Biochemist: The target is a hydrophobin from Sordariales: MQVTTFAILTAALAGNALAIGDCVPGRFYCGFTFLDSQTNIARWRPILEGALDAAHPPVSHSLISDVLYICQTPTSVIVDEACPLFDNKRCQPKESTLCGGPNGVNACCAK

The starting nanobody, numbered sequentially, is: QVQLQESGGGLVQAGGSLRLSCAASGSTFSIRLMGWYRQAPGKQRELLASITKDGIPIYADSVKDRFTISRDNAKNTVYLQINSLKPEDTAVYYCNSILSRGSPNGDEYWGQGTQVTVSS

Backbone model:
């Protein structure tokens, strides 16, 4: 309700701020959060694939939606964790109670 | 539990430099992300830099050419080198950590802050 919209009001300070679809540096995101429309898929899939290739060890692109990423710049990310590779976890959105939601700012890997 | 202790703040002339340190103690879990934030009076706390356990830095645009973050995993310590200081950098600087694969929201810890004051 009102509280969540105010948290993202920081996005409404969009004068300096991130364009729609940009990420906030230092925050954690699931791949599927970036891949939520054809426009965002076109923009973000190559970026996410590049991050998967750069990971140590590299992560299969088949996991792209289920990987937890850290935003490095508004248009780039680093892999934090490939959720399914450890204990069959899934990437959970920041609103999930599994991530301590609903007022959390970060996505997480959880079952 | 994790305790974070900042050090290295103080008074410095404009154009000068400081090196801030933050040592983590307590929990034996590896720390996935450590970082520095600052808060000036009347302003919101803002991210300056973070660093992953693999040493990959994340910088706010406003400071990326003046601030350098580094990390010593053996000591669970993060450093922030702050150069070319300006009076507008005056703030309390806070260390932050996010512990291993639990929820990043629930395993976030903060230090008590160290004052940096830049005189003109």
């Amino acid at each position: 309700m009102q509280v969540t919209t105010f948290a993202i009001l920081t996005a409404a300070l969009a004068g300096n701020a991130l364009a729609i679809g940009d990420c906030v540096p230092g925050r954690f995101y699931c791949g599927f959060t970036f891949l939520d429309s054809q426009t965002n898929i076109a923009r973000w899939r190559p970026i996410l694939e590049g991050a998967l290739d750069a990971a140590h060890p590299p992560v299969s692109h088949s996991l792209i939606s289920d990987v937890l990423y850290i935003c490095q710049t508004p248009t780039s990310v680093i892999v934090d964790e490939a959720c399914p590779l450890f204990d069959n976890k899934r990437c959970q959105p920041k609103e999930s109670t599994l991530c301590g939601g609903p007022n959390g700012v970060n996505a997480c890997c959880a079952k | 539990q994790v305790q974070l202790q900042e050090s290295g703040g103080g008074l410095v002339q404009a154009g000068g430099s400081l090196r801030l340190s933050c040592a983590a103690s307590g929990s034996t879990f590896s720390i996935r992300l450590m970082g520095w934030y600052r808060q000036a009076p009347g302003k919101q706390r803002e991210l300056l830099a973070s660093i992953t356990k693999d040493g990959i830095p994340i910088y706010a645009d406003s400071v990326k050419d003046r601030f350098t973050i580094s990390r010593d995993n053996a000591k669970n310590t993060v450093y922030l080198q702050i150069n070319s200081l300006k009076p507008e950098d005056t703030a309390v600087y806070y260390c932050n950590s996010i512990l291993s694969r639990g929820s990043p929201n629930g395993d976030e810890y903060w230090g008590q802050g160290t004052q940096v004051t830049v005189s003109s």

Structural biologist: All structures and outcomes here come from computation, with no affinity measured.

Biochemist: The first mutant has R32G, T52P and P104N. What did those binder residues touch?

Structural biologist: R32 in CDR1 lay against target F28 and formed salt bridges with D80 and E81. T52 in CDR2 grazed target I70 and I78, while P104 in CDR3 met F28, N106 and C108. The mutant is predicted to bind far more weakly, with no reliable placement. Lost charge pairing or altered loop shapes could be responsible, so the start remains our reference.

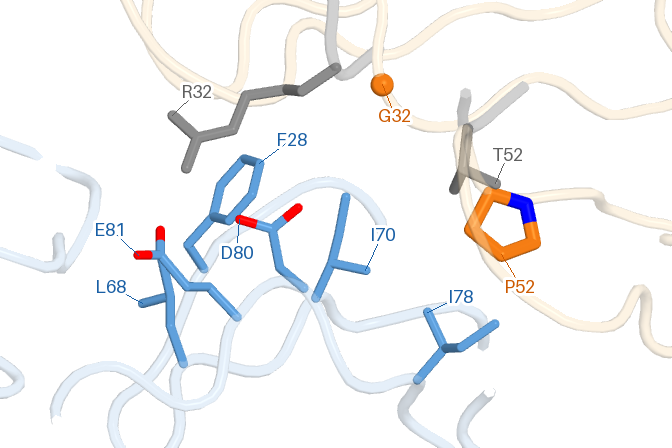
R32G and T52P near target F28, I70, D80 and E81, with old side chains gray, new ones orange and target residues blue. Throughout, dashed lines are the polar contacts of just the one model drawn; the text goes by what most predictions agree on, which may be fewer bonds.

Biochemist: What about L33I, I58L and R101Q?

Structural biologist: L33 rested on target F28, I58 on P25, Q72 and I78, and R101 had no lasting partner. This is a much poorer predicted binder, its position uncertain. The two hydrophobic swaps change branching, which may matter in a close fit.

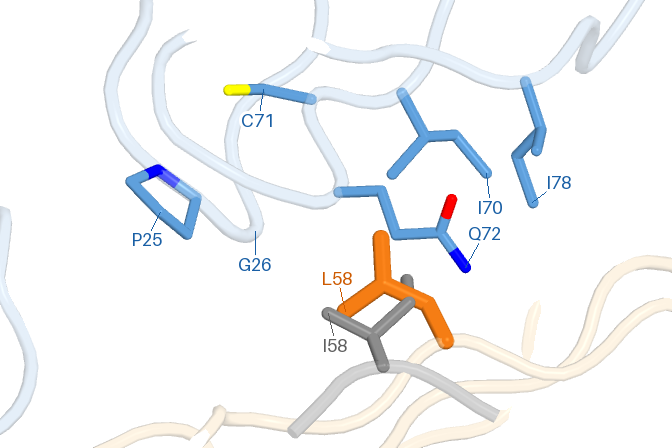
I58L beside target P25, Q72 and I78.

Biochemist: And L33F, Y59K and S103G?

Structural biologist: L33 sat on target F28, Y59 brushed Q72, and S103 hydrogen-bonded to the C99 backbone. The modelled interaction gets far weaker and no clear arrangement emerges. Phenylalanine might crowd F28, though any of the three could be responsible.

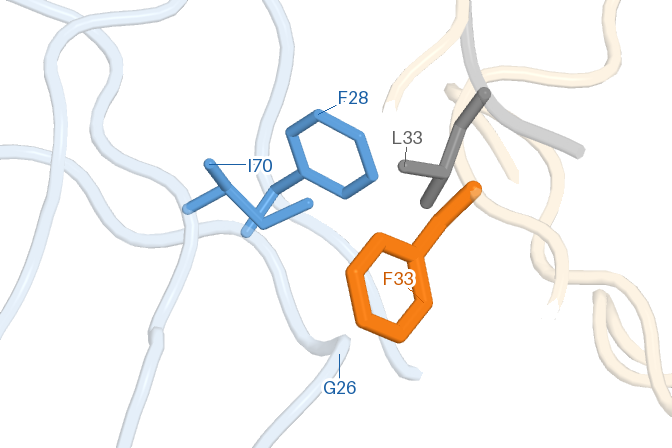
L33F near target G26, F28 and I70.

Biochemist: N105S alone?

Structural biologist: N105 in CDR3 hydrogen-bonded to target C99, V105 and N106. Predicted binding is essentially unchanged, so the reference stays. Serine holds no lasting contact, and binder I56 leaves target I78. The asparagine's hydrogen bonds apparently add little overall.

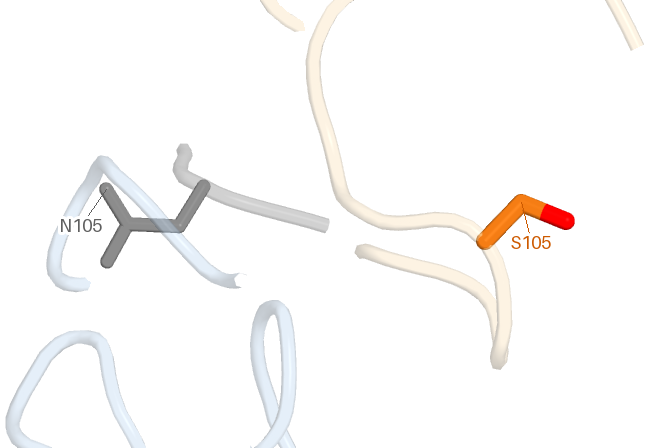
N105S, with no target residue close enough to draw.

Biochemist: How do I31R, P57Q and N105G fare?

Structural biologist: I31 had no regular partner, P57's backbone bonded to target Q72, and N105 made the bonds just described. Together these changes are predicted to improve binding greatly, and become the reference. The binder shifts: G105 pairs backbone to backbone with target C99, Q57 only skims Q72, and R31 stays free. Binder R32 loses its salt bridges, but K53 gains one with target D80, and S100 settles against F28. Glycine's flexibility may allow this repositioning, though its contribution isn't isolated.

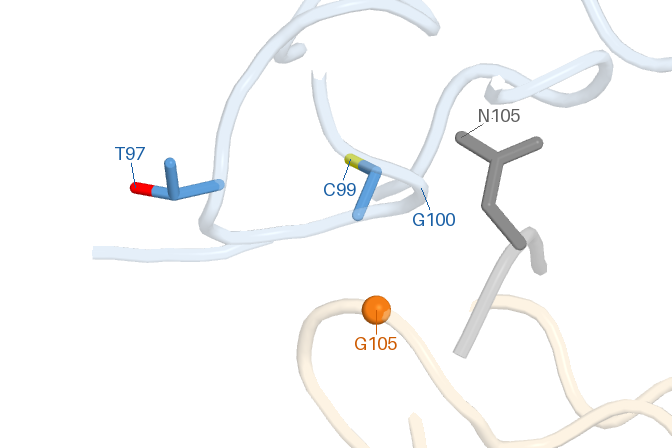
N105G near target T97, C99 and G100.

Biochemist: From there, L33F, S50E and S100E?

Structural biologist: L33 contacted target F28, and S50 just reached G26. S100 in CDR3 lay against F28 and hydrogen-bonded to D80 and, backbone to backbone, C109. The changes are predicted to destabilize the complex severely, leaving its geometry unresolved. Glutamate at 100 would plausibly be cramped and repelled by D80.

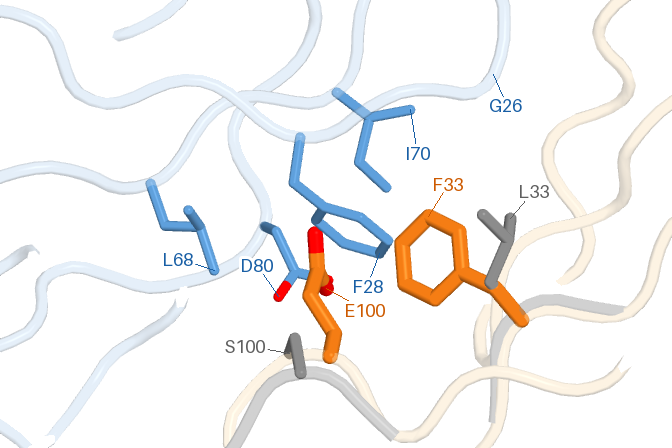
S100E and L33F near target F28, L68 and D80.

Biochemist: What of K53H, S100M and G105L?

Structural biologist: K53 in CDR2 paired with target D80 and E81, S100 sat by F28 and D80, and G105 bonded to C99. Predicted binding is much weaker, with no dependable fit. Mostly neutral histidine is a poor partner for acids, and the other two changes add bulk where space may be scarce.

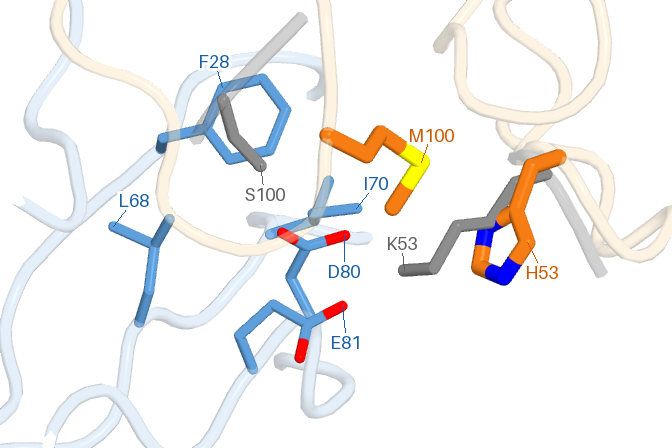
S100M and K53H near target F28, D80 and E81.

Biochemist: Suppose we take K53R and S100I?

Structural biologist: Both old side chains bonded to target D80. This too is a far poorer predicted binder, without a settled position. Arginine keeps the charge, so I suspect its different shape, or isoleucine's bulk and missing hydroxyl.

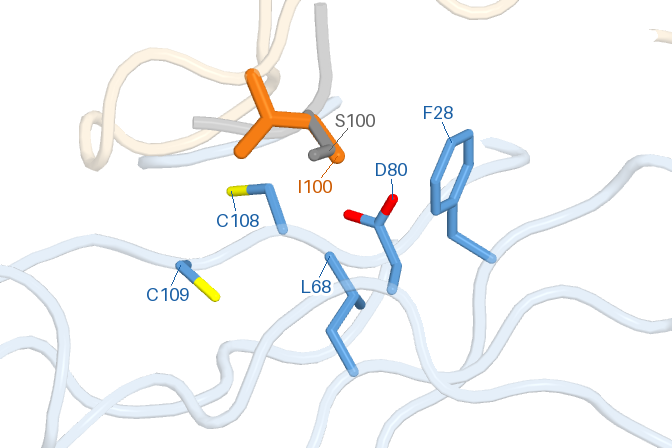
S100I among target F28, L68, D80 and C109.

Biochemist: K53H with P104K?

Structural biologist: K53 held the target's two acids, while P104 lightly touched T97, L98 and C99. The pair is predicted to impair binding heavily, and placement is unreliable. Losing either the salt bridges or proline's hold on the loop could explain it.

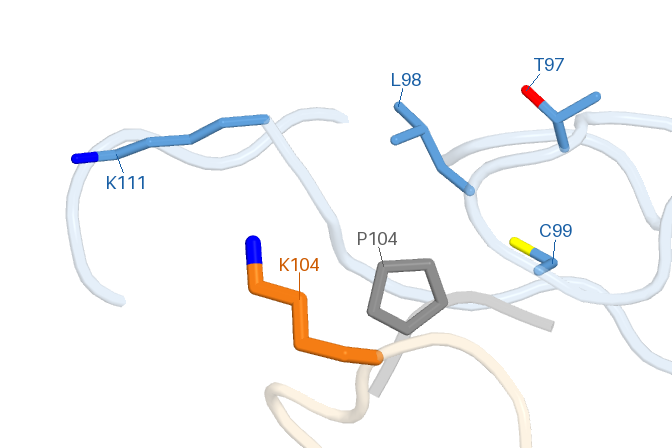
P104K near target T97, L98 and C99.

Biochemist: How about T52L, S103R and G105P?

Structural biologist: T52 skimmed target I70 and I78, S103 brushed L98, and G105 made its backbone bond with C99. The modelled interaction weakens sharply, with no convincing arrangement. Proline lacks an amide hydrogen and restricts the backbone, which might disrupt that pairing.

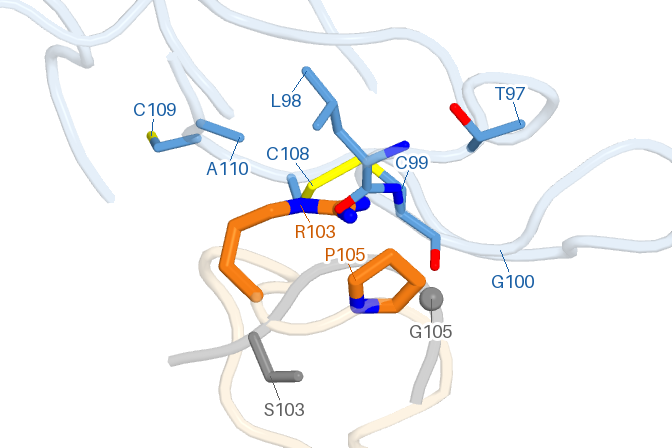
G105P and S103R near target L98, C99 and C108.

Biochemist: Next, I56L, I58E and R101L?

Structural biologist: I56 leaned on target I78 and I58 on Q72. R101 in this reference lay against E81 and F86, forming a salt bridge with E81. The mutant is predicted to bind much more weakly and can't be placed with confidence. Putting a charge beside a largely nonpolar patch at 58 is one possible cause.

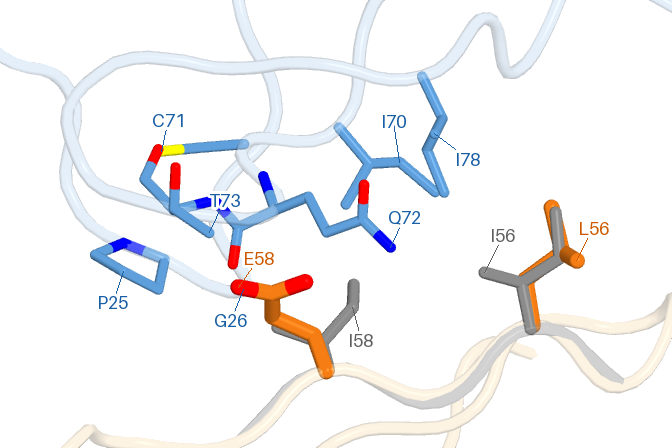
I58E and I56L near target P25, Q72 and I78.

Biochemist: And R101K, P104A and E108N?

Structural biologist: R101 engaged target E81 and F86, P104 grazed T97 through C99, and E108 just reached N106. These are predicted to destabilize the complex greatly, leaving no trustworthy structure. Lysine retains the charge and the other contacts were marginal, so the contacts offer little explanation.

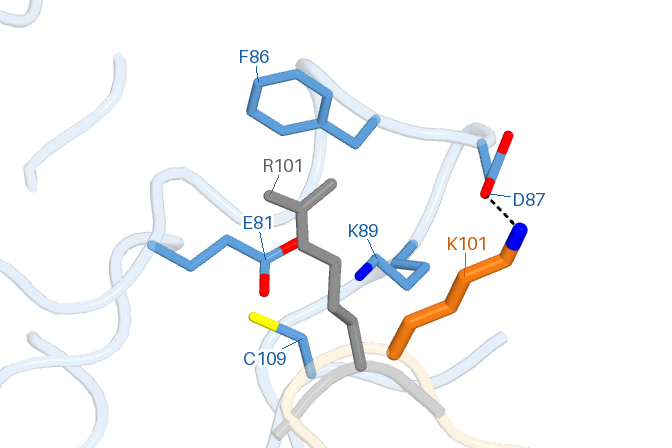
R101K near target E81, F86 and K89.

Biochemist: What happens with Y59N and G106P?

Structural biologist: Y59 had no lasting partner, and G106 only brushed target C99. This is a poorer predicted binder, so it is set aside. Neither new residue holds a contact. Proline may constrain CDR3 awkwardly, but Y59N could also contribute.

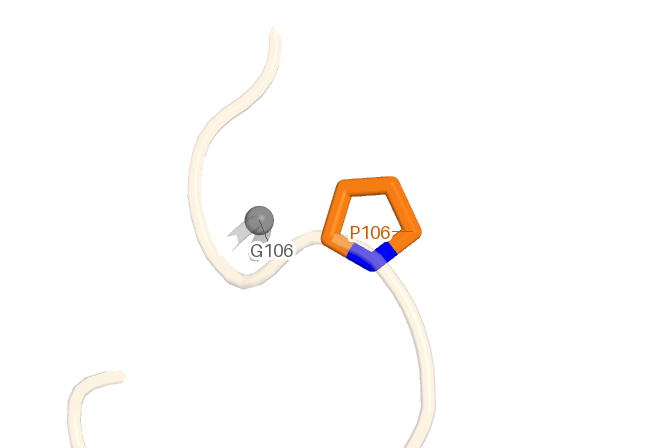
G106P, with no target residue close enough to draw.

Biochemist: R101H with S103L?

Structural biologist: R101 had its salt bridge with target E81 and contact with F86, and S103 skimmed L98. The mutant is predicted to bind more tightly and becomes the reference. H101 nestles against target E81, F86 and C109 and hydrogen-bonds to K89, while L103 pairs backbones with target L98. The ring's fit and the new backbone bond may together outweigh the lost salt bridge.

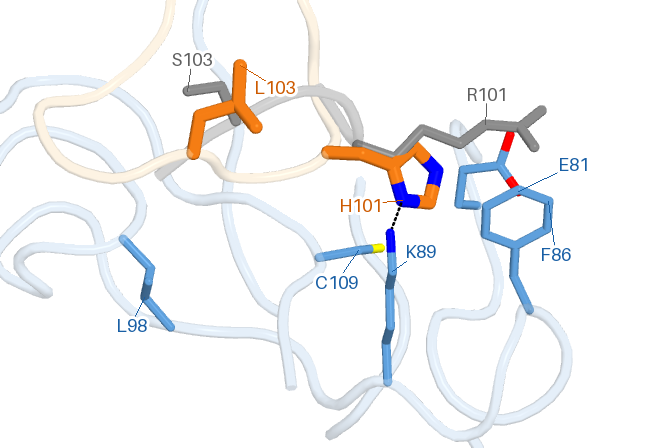
R101H and S103L near target E81, F86, K89 and L98.

Biochemist: On that reference, G106L?

Structural biologist: G106 had come to share a backbone hydrogen bond with target C99. The modelled interaction gets stronger, and we carry the change forward. L106 bonds to the backbone of target L98 and rests against C99, N106 and C108. Binder P104 now leans on target L98, and H101 bonds to K89 through its backbone instead, though it leaves C109 and binder L47 leaves P25. Leucine probably covers surface that glycine cannot, while keeping the amide hydrogen that proline lacks.

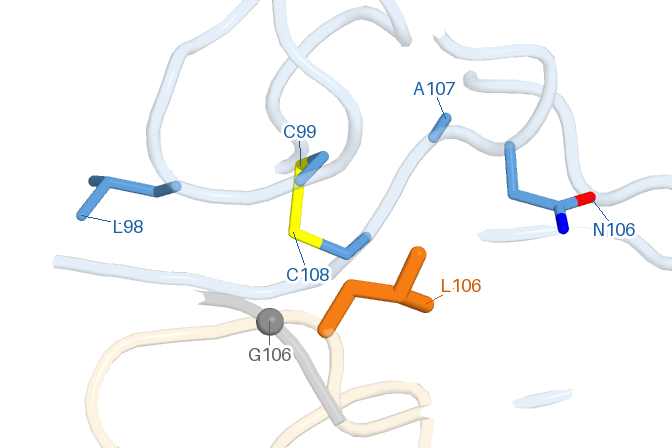
G106L near target L98, C99, N106 and C108.

Biochemist: What about S100H and G102S?

Structural biologist: S100 contacted target F28, D80 and C109, and G102's backbone bonded to K89. The changes are predicted to impair binding drastically, with no well-defined complex. Histidine may be too large, or the loop may need glycine at 102.

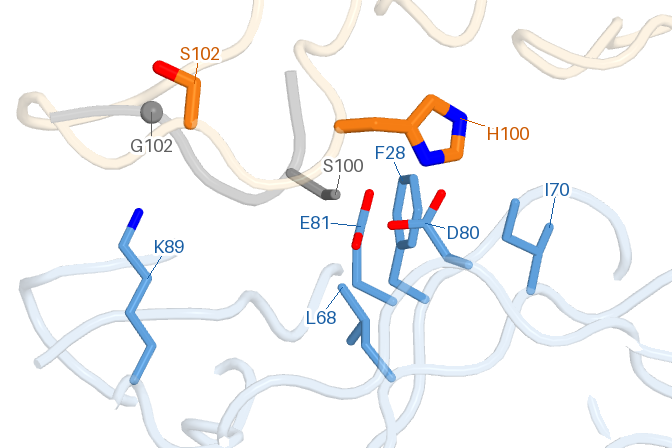
S100H and G102S near target F28, D80 and K89.

Biochemist: Which design comes out best overall?

Structural biologist: The one carrying I31R, P57Q, N105G, R101H, S103L and G106L, predicted to bind far more tightly than the start: QVQLQESGGGLVQAGGSLRLSCAASGSTFSRRLMGWYRQAPGKQRELLASITKDGIQIYADSVKDRFTISRDNAKNTVYLQINSLKPEDTAVYYCNSILSHGLPGLDEYWGQGTQVTVSS

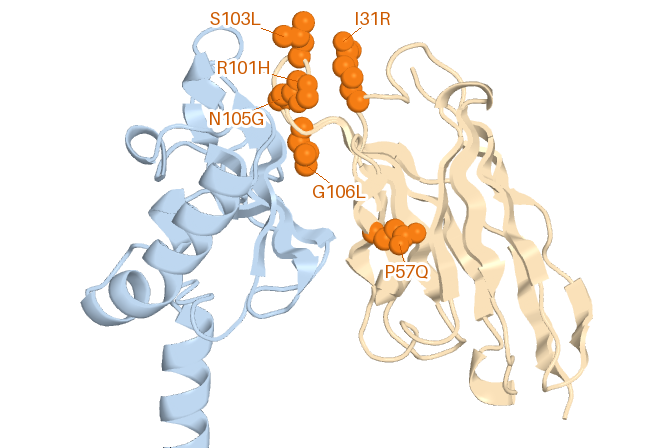
The final complex, with the target pale blue, the binder pale orange and changed side chains as orange spheres.

Biochemist: So what does this target want from a binder?

Structural biologist: The predictions favor hydrophobic cover along its strands: binder L33 and I98 on target F28, I56 on I78, and I58 on P25 and Q72. Lysine at 53 complements target D80 and E81, and a small serine at 100 fits by F28 while bonding to D80 and C109.

Against the target's loops, they favor histidine at 101 beside F86, G102 bonding to K89, and P104 on L98, in a CDR3 that also carries L103 and G105. Leucine at 106, against target C99 and C108, is the one gain traced to a single change.

They suggest avoiding larger residues at 100, proline at 105 or 106, and even conservative swaps at 33, 53 or 58. Those warnings all come from combined changes, so each is tentative.